Nanobody variants against a bacterial nucleotidyltransferase

The target is a bacterial nucleotidyltransferase, possibly a single domain of it, with this sequence: MTEDIRWKQRFHNYTNALQTLTEAVELGQQRPLTKLEKQGLIQGFEFTHELGWNVLKDYLESKGFTGIIGSRDTTRLAFKNALVADGDVWMDMIKDRNQTSHTYNLDVAERIAQDILQRFYPAFVALSATMVALRNAPDPQA

The starting binder is a 113-residue nanobody (VHH): QVQLQESGGGLVQAGGSLRLSCAASGNGVDISSMGWYRQAPGKEREFVAAIMGKRYTKYADSVKGRFTISRDNAKNTVYLQMNSLKPEDTAVYYCASLNSDYWGQGTQVTVSS

Predicted starting complex, target first:
Amino acid sequence: MTEDIRWKQRFHNYTNALQTLTEAVELGQQRPLTKLEKQGLIQGFEFTHELGWNVLKDYLESKGFTGIIGSRDTTRLAFKNALVADGDVWMDMIKDRNQTSHTYNLDVAERIAQDILQRFYPAFVALSATMVALRNAPDPQA
Amino acid sequence: QVQLQESGGGLVQAGGSLRLSCAASGNGVDISSMGWYRQAPGKEREFVAAIMGKRYTKYADSVKGRFTISRDNAKNTVYLQMNSLKPEDTAVYYCASLNSDYWGQGTQVTVSS
């Protein structure tokens, strides 16, 4: 399987994860989430972030980048290559993801949920918009 | 297989309005996550607007407050209402699925000063 096909296949999975996450985000924008719903939102965030940074890594490798190690390195390189506009937001995703094992603590869960609703989800939509533009798009007319 | 067809482009004077349509057809049609893109001659394709899920929308900064994306699920159609048009909005406009590898063929919008 070629490098170019790998990121597109992973991106398909990312868009499915984002679709599911969108349902939870829309609920949280209508009313405060219950404890169970916050855990579902956070789990959806974890899954979507895992796919998202791997899409970025697979894409960068398809463009000839090598030696990319982990989500932080991927995020820095993605920002340098204009694949993500808000590098600080993506770095904060990594920070919050490292704390999701502590979401039995209601204050931690609430803070992470608010980050997802206000900052991370919009960044995931932005990544989707960017990567869709990089897929097999029609050529512009002269 | 899904086909996307844009319509509603044309020539309009600055300050005017246009409504673009993107009709989806074919087996497995899914318009739950759709976007509009545009490309002016000699420029990179740029994001314009997206609609996700039931009502989440996102807009490029350059079009916020002027453009509105919407969807009619009964007609399998996504719309882009473009108000207060500027010459900078002149481009070929494309609709695209955000969940799959489908693009429309594009519709020309030309805004004269």
């Amino acid at each position: 399987m070629t490098e170019d096909i790998r990121w597109k296949q992973r991106f398909h999975n990312y868009t499915n994860a984002l679709q599911t996450l969108t349902e939870a985000v829309e609920l949280g924008q209508q009313r405060p989430l219950t404890k169970l719903e916050k855990q579902g939102l956070i789990q959806g965030f974890e899954f979507t972030h895992e796919l998202g940074w791997n899409v970025l890594k697979d894409y960068l490798e398809s463009k000839g980048f090598t030696g990319i190690i982990g989500s932080r390195d991927t995020t820095r390189l993605a920002f340098k290559n204009a694949l993500v506009a808000d590098g600080d937001v993506w770095m904060d995703m990594i920070k919050d993801r490292n704390q999701t094992s502590h979401t039995y603590n209601l204050d931690v869960a609430e803070r992470i949920a608010q980050d997802i609703l206000q900052r991370f989800y919009p960044a995931f939509v932005a990544l989707s918009a960017t990567m869709v533009a990089l897929r097999n798009a029609p050529d512009p007319q002269a | 297989q899904v086909q996307l067809q844009e319509s509603g482009g044309g020539l309009v004077q600055a300050g005017g309005s246009l409504r673009l349509s993107c009709a989806a057809s074919g087996n497995g049609v899914d318009i739950s996550s759709m976007g509009w893109y545009r490309q002016a001659p000699g420029k990179e394709r740029e994001f314009v607007a997206a609609i996700m899920g039931k009502r989440y929308t996102k807009y490029a900064d350059s079009v916020k407050g002027r453009f509105t994306i919407s969807r009619d699920n009964a007609k399998n159609t996504v719309y882009l209402q473009m108000n207060s048009l500027k010459p900078e909005d002149t481009a070929v406009y494309y609709c695209a699925s955000l969940n799959s590898d489908y693009w429309g063929q594009g519709t020309q919008v030309t805004v004269s000063s």

The site is a mostly helical surface formed by two stretches of the target, one from Thr15 to Gln30 and the other from Tyr121 to Asn136. It combines nonpolar residues, including Leu18, Pro122, Val125, Ala126, Ala129 and Val132, with polar and charged ones such as Gln19, Glu26 and Arg135. Residues are numbered sequentially along each chain, not by an antibody scheme.

In the starting complex, the nanobody's CDR2 lies against target Leu18, Tyr121, Val125 and Ala126 and makes backbone hydrogen bonds to Glu26. CDR3 meets target Val132 and Arg135, and both CDR1 and CDR3 hydrogen-bond to Gln19. The binder's framework takes part too: Tyr37, Phe47 and Trp103 cover the surface around target Ala129 and Val132, while Gln39, Arg45 and Tyr94 reach the target's C-terminal tail.

All the structures and effects described here are computed, not measured. Each variant makes one swap in the baseline, meaning the best design up to that point, and is compared with it.

Variant 1. Swapping Ser100 to Gly in CDR3 gives a design that outperforms the starting nanobody in silico. Serine hydrogen-bonds to target Arg135 through its backbone, and glycine keeps that bond. The serine side chain thus appears dispensable, although the unchanged contact does not explain why removing it helps. Gly100 is carried forward into the baseline.

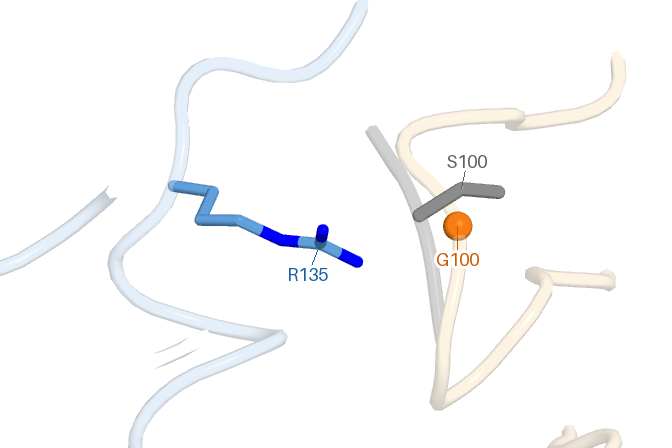
Ser100 to Gly beside target Arg135, with the old side chain in gray, the new residue in orange and target residues in blue. The close-ups each come from a single predicted structure, whose polar contacts are dashed; the text counts only contacts that most of the models share.

Variant 2. With Gly53 changed to Arg in CDR2, the binder underperforms in silico. The glycine only grazes target Thr22 and Glu26. Arginine rests against Thr22 and Glu23 and forms a salt bridge with Glu23, while binder Arg55 gains contact with Glu26. These additions look favorable and do not account for the result. Possibly the loop needs glycine's backbone freedom, or an exposed salt bridge repays too little of the cost of ordering a long side chain. Gly53 stays.

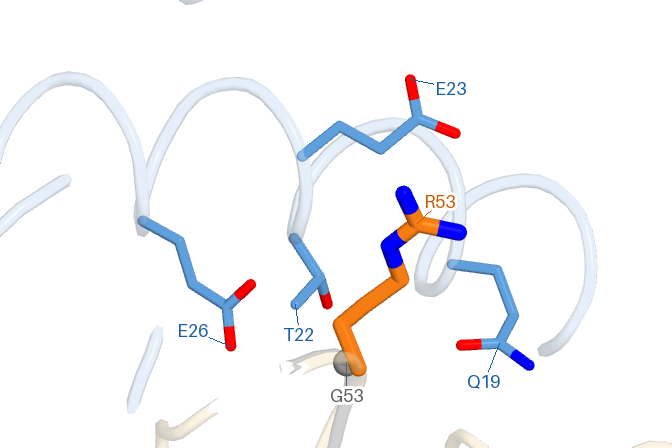
Gly53 to Arg, shown with target Gln19, Thr22, Glu23 and Glu26.

Variant 3. Asp101 to Ile, in CDR3, underperforms the baseline by a wide margin in silico. Aspartate forms a salt bridge with target Arg135, beside the backbone hydrogen bond from binder residue 100. Isoleucine has no charge with which to pair with an arginine, and the variant cannot be placed reliably on the target. The lost charge pair is a likely cause, and Asp101 is retained.

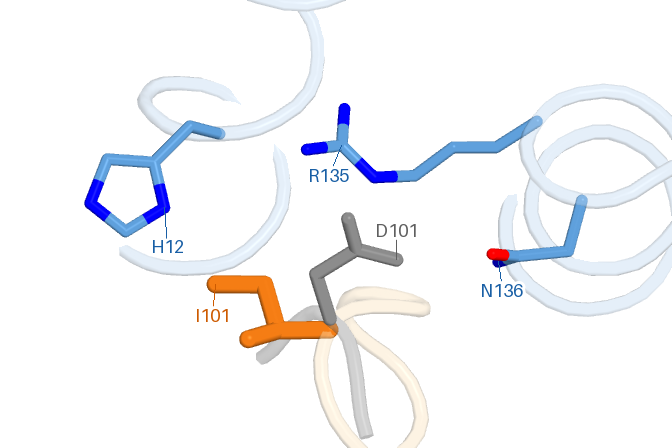
Asp101 to Ile, shown with target His12, Arg135 and Asn136.

Variant 4. Replacing Tyr56 with Ile in CDR2 leads the design to underperform in silico. The tyrosine lies against target Tyr121 and Val125. Isoleucine keeps Tyr121 but trades Val125 for Val25 and Glu26, and elsewhere binder Asn99 picks up contact with target Thr15. A shorter, branched side chain probably covers the Tyr121 and Val125 surface less well than a flat ring does. The baseline keeps its tyrosine.

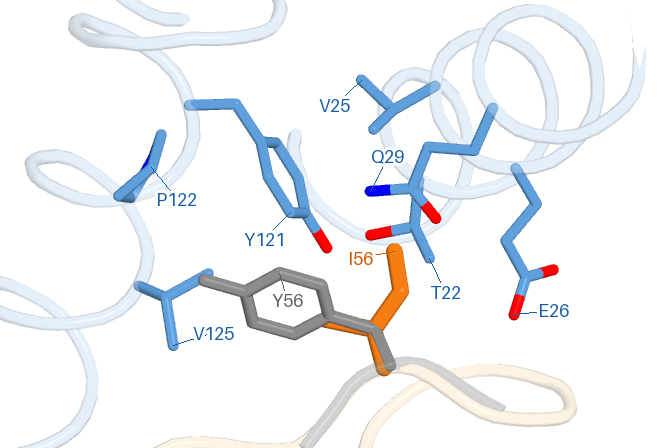
Tyr56 to Ile among target Thr22, Val25, Glu26, Gln29, Tyr121, Pro122 and Val125.

Variant 5. Asp101 to Thr in CDR3 also underperforms heavily in silico. As with isoleucine, no dependable binding geometry emerges to replace the one with the salt bridge to target Arg135. Threonine is close to aspartate in size and can hydrogen-bond, so polarity alone seems insufficient. Both replacements point to a need for the negative charge, though both also branch at the beta carbon, which the loop may tolerate poorly. Asp101 stays.

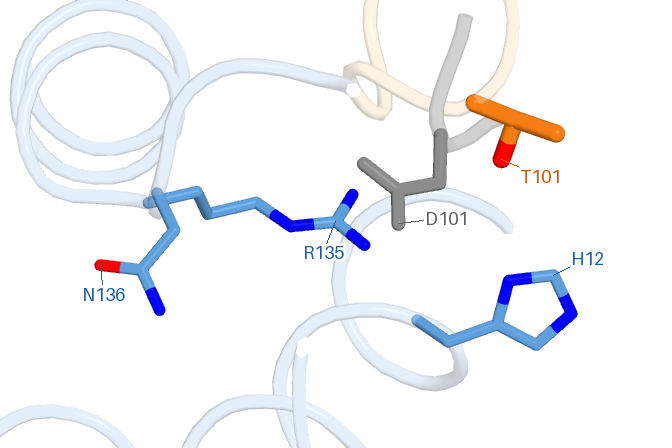
Asp101 to Thr, with target His12, Arg135 and Asn136 drawn.

Variant 6. When Ser97 in CDR3 becomes Trp, the variant strongly underperforms in silico. Serine makes only marginal contact with target Val132 and Arg135, and the much larger tryptophan merely brushes Arg135. Binder Asp30 gains a hydrogen bond to target Gln19, but that does not rescue the design. The indole finds no real surface to cover, and its bulk may disturb the loop that presents residues 100 and 101. The swap is dropped.

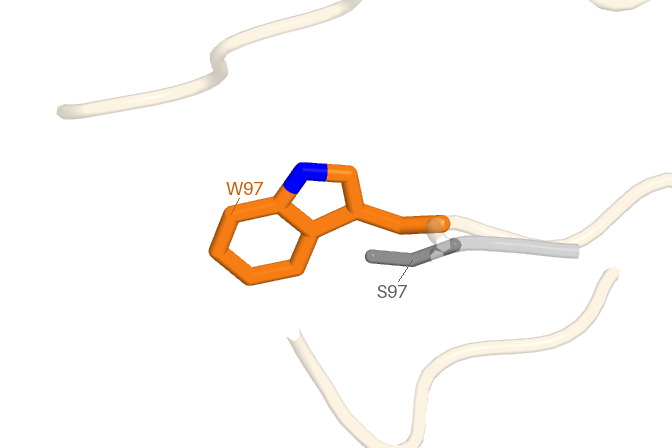
Ser97 to Trp, with no target residue close enough to be drawn.

Variant 7. Lys58 to Leu, in CDR2, outperforms the baseline in silico. Both side chains sit on target Val125 and Ala126, but leucine covers these nonpolar residues without bringing a charge near them, which plausibly suits the patch better. The surrounding contacts shift as well. Binder Lys54 now leans on target Glu26, and binder Tyr56 on Pro122. Meanwhile the hydrogen bonds from Ser32 and Asn99 to target Gln19 disappear, as does the one from the Arg55 backbone to Glu26. Since the design improves anyway, those bonds appear expendable. Leu58 joins Gly100 in the baseline.

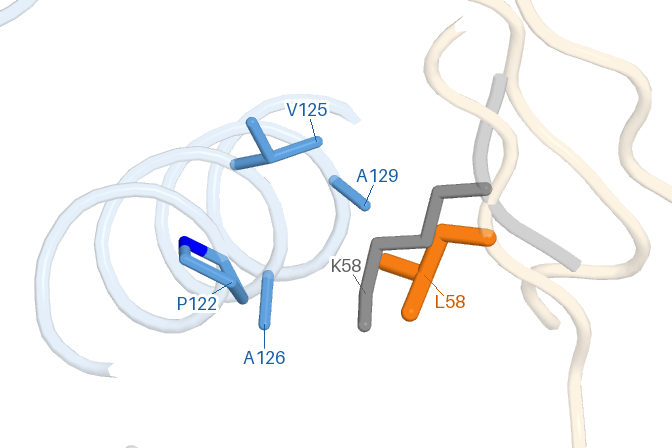
Lys58 to Leu, shown with target Pro122, Val125, Ala126 and Ala129.

Variant 8. Changing Tyr56 to Phe in CDR2 yields a variant that outperforms in silico. Phenylalanine contacts the same target residues as tyrosine: Tyr121, Pro122 and Val125. The only chemical difference is the hydroxyl, which has no evident hydrogen-bond partner on the target and may be costly to draw out of water. Read together with the isoleucine variant, this suggests that the ring is the useful part. Phe56 is added to the baseline.

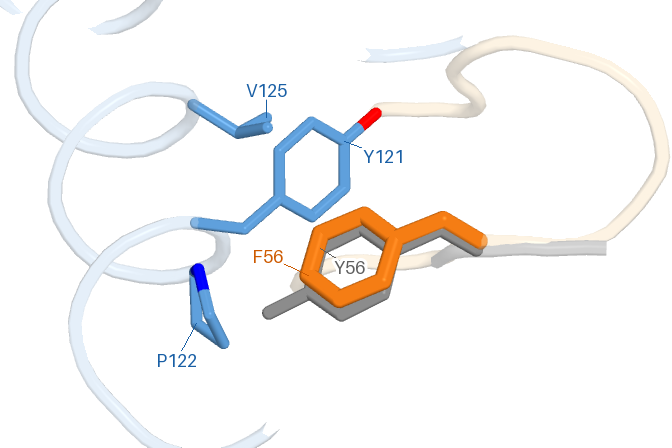
Tyr56 to Phe, shown with target Tyr121, Pro122 and Val125.

Variant 9. Arg55 to Ser, in CDR2, comes out about level with the baseline in silico. By this stage the arginine only skims target Glu26, and serine makes no consistent contact with the target. Despite the nearby opposite charge, the arginine seems to contribute little. With nothing gained, the baseline keeps Arg55.

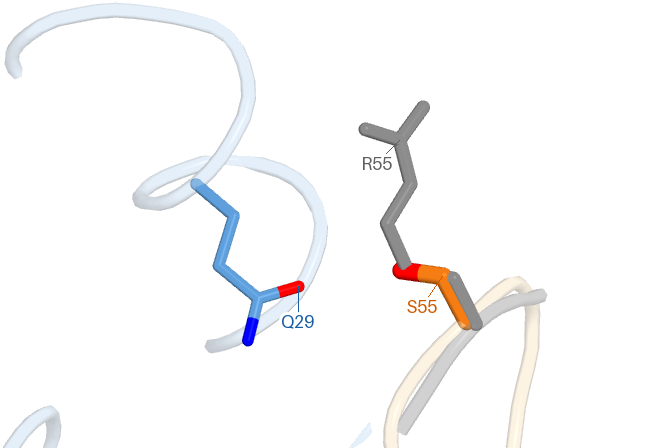
Arg55 to Ser, shown with target Gln29.

Variant 10. The swap of Asp30 to Tyr in CDR1 underperforms sharply in silico. Aspartate is in only faint contact with target Gln19, and tyrosine finds no lasting partner, although binder Leu98 gains contact with target Ser128. The contacts do not explain so large a drop. An effect on the shape of CDR1 or on the binder's overall charge is possible. Asp30 remains.

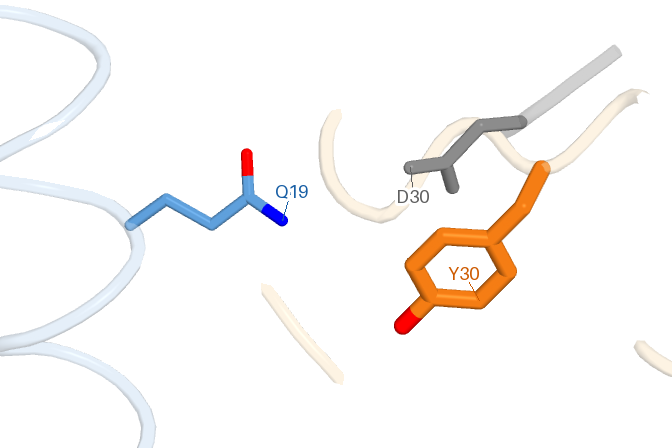
Asp30 to Tyr, shown with target Gln19.

Variant 11. Gly100 to His in CDR3 makes no appreciable difference in silico. Histidine preserves the backbone hydrogen bond to target Arg135 and adds no contact of its own. There is evidently room for a ring here, so small size alone is unlikely to explain glycine's advantage over serine. The baseline retains Gly100.

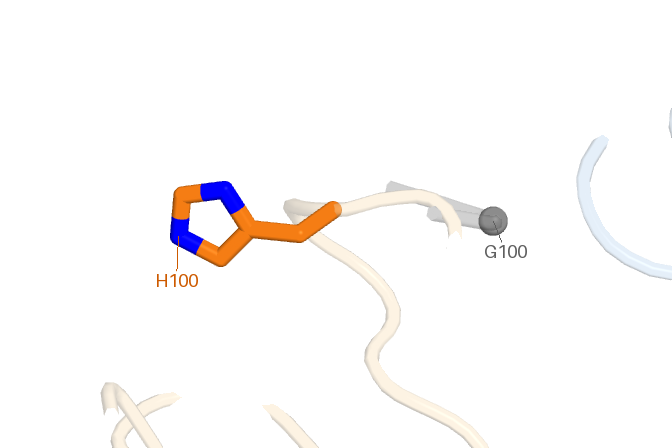
Gly100 to His, with the old binder laid onto the new pose and no target residue near enough to draw.

Variant 12. With Met52 swapped to Leu in CDR2, the design underperforms by a large margin in silico. Both residues contact target Leu18 and Val125, bridging the two stretches of the site, so the identity of the partners does not explain the loss. Shape may be the reason: methionine is unbranched and flexible, and could settle between the helices in a way that the forked leucine cannot. Met52 is kept.

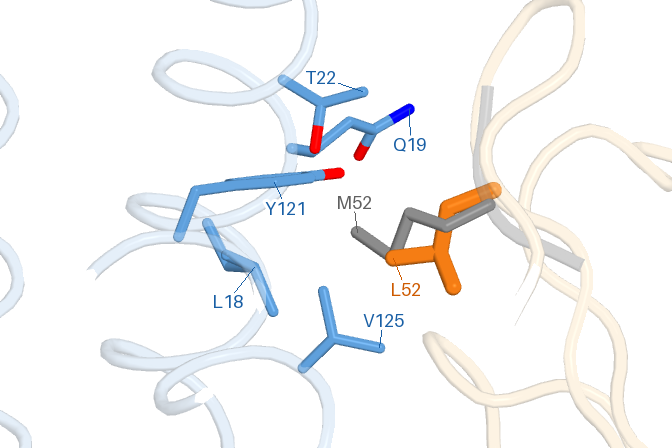
Met52 to Leu among target Leu18, Gln19, Thr22, Tyr121 and Val125.

Variant 13. Phe56 to Arg, in CDR2, severely underperforms in silico. Phenylalanine covers target Tyr121, Pro122 and Val125, whereas with arginine the binder's position on the target becomes uncertain. A flexible, charged side chain is probably a poor match for this largely nonpolar patch. That reading agrees with the other swaps here, in which the least polar ring fares best. Phe56 stays.

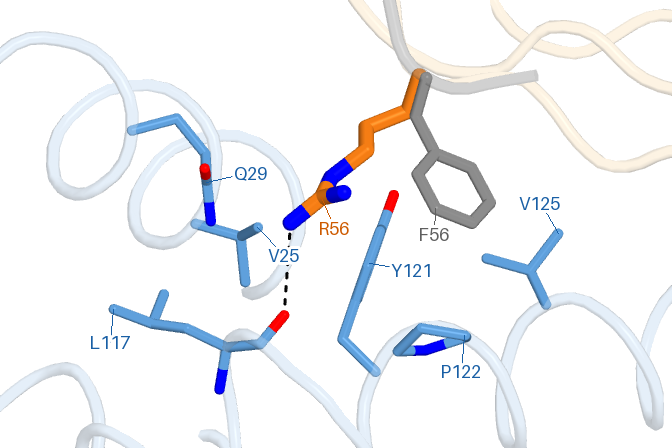
Phe56 to Arg among target Val25, Gln29, Leu117, Tyr121, Pro122 and Val125.

Variant 14. Putting Tyr in place of Gly100 in CDR3 roughly matches the baseline in silico. The backbone hydrogen bond to target Arg135 persists, and the large aromatic side chain makes no additional contact. Like histidine, it is accommodated without benefit, so Gly100 remains.

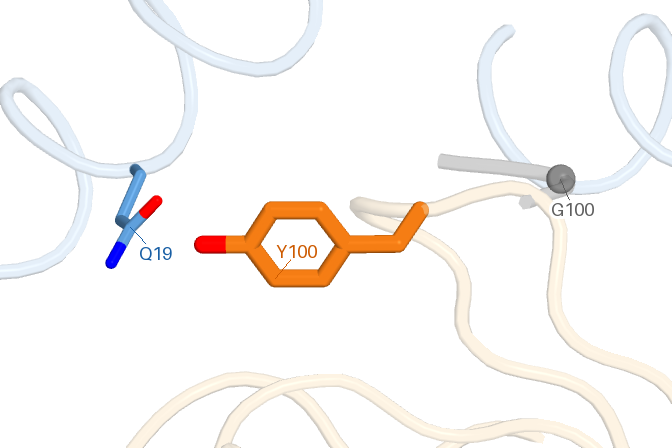
Gly100 to Tyr, shown with target Gln19 and with the old binder laid onto the new pose.

Variant 15. Gly100 to Lys in CDR3 leaves performance in silico essentially unchanged. Once again the only contact is the backbone hydrogen bond to target Arg135. Even a positive charge is tolerated, presumably because the side chain points away from that arginine. Why serine does less well at such a permissive position remains unexplained. The baseline keeps Gly100.

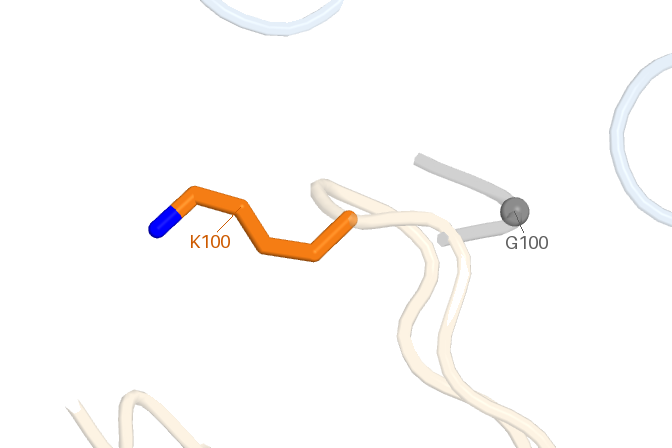
Gly100 to Lys, with the old binder laid onto the new pose and no target residue within drawing range.

The best design overall is variant 8, which combines Ser100 to Gly, Lys58 to Leu and Tyr56 to Phe. It far outperforms the starting nanobody in silico, and its interface is predicted with confidence. Its sequence is: QVQLQESGGGLVQAGGSLRLSCAASGNGVDISSMGWYRQAPGKEREFVAAIMGKRFTLYADSVKGRFTISRDNAKNTVYLQMNSLKPEDTAVYYCASLNGDYWGQGTQVTVSS

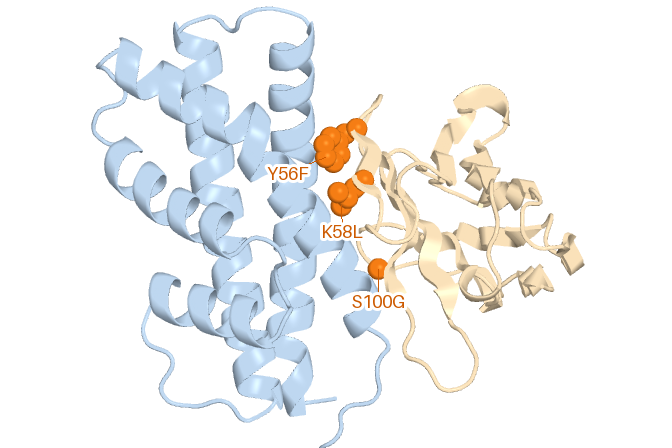
The whole final complex, with the target in pale blue, the binder in pale orange and the side chains that differ from the start as orange spheres.

The predictions favor a binder that covers the target's nonpolar helical surface with well-fitting hydrophobic side chains. Around target Val125, that means methionine at binder position 52 reaching Leu18, phenylalanine at 56 over Tyr121 and Pro122, and leucine at 58 over Ala126. Framework Tyr37, Phe47 and Trp103 continue this cover across target Ala129 and Val132, with Tyr37 also hydrogen-bonding to the Ala129 backbone, although none of the three was varied.

Polar contacts flank that surface. The binder's Lys54 backbone bonds to target Glu26, while target Arg135 is held by the backbone of residue 100 and by Asp101, whose negative charge appears important. Position 100 accepts glycine, histidine, tyrosine or lysine about equally, and position 55 accepts arginine or serine.

The predictions disfavor arginine or isoleucine at 56, leucine at 52, and isoleucine or threonine at 101. They also disfavor the bulky replacements tried at Asp30, Gly53 and Ser97, even though those residues have little contact with the target. On this site, the computed gains come from removing polar side-chain groups that have no clear partner, while adding bulk at the edges brings none.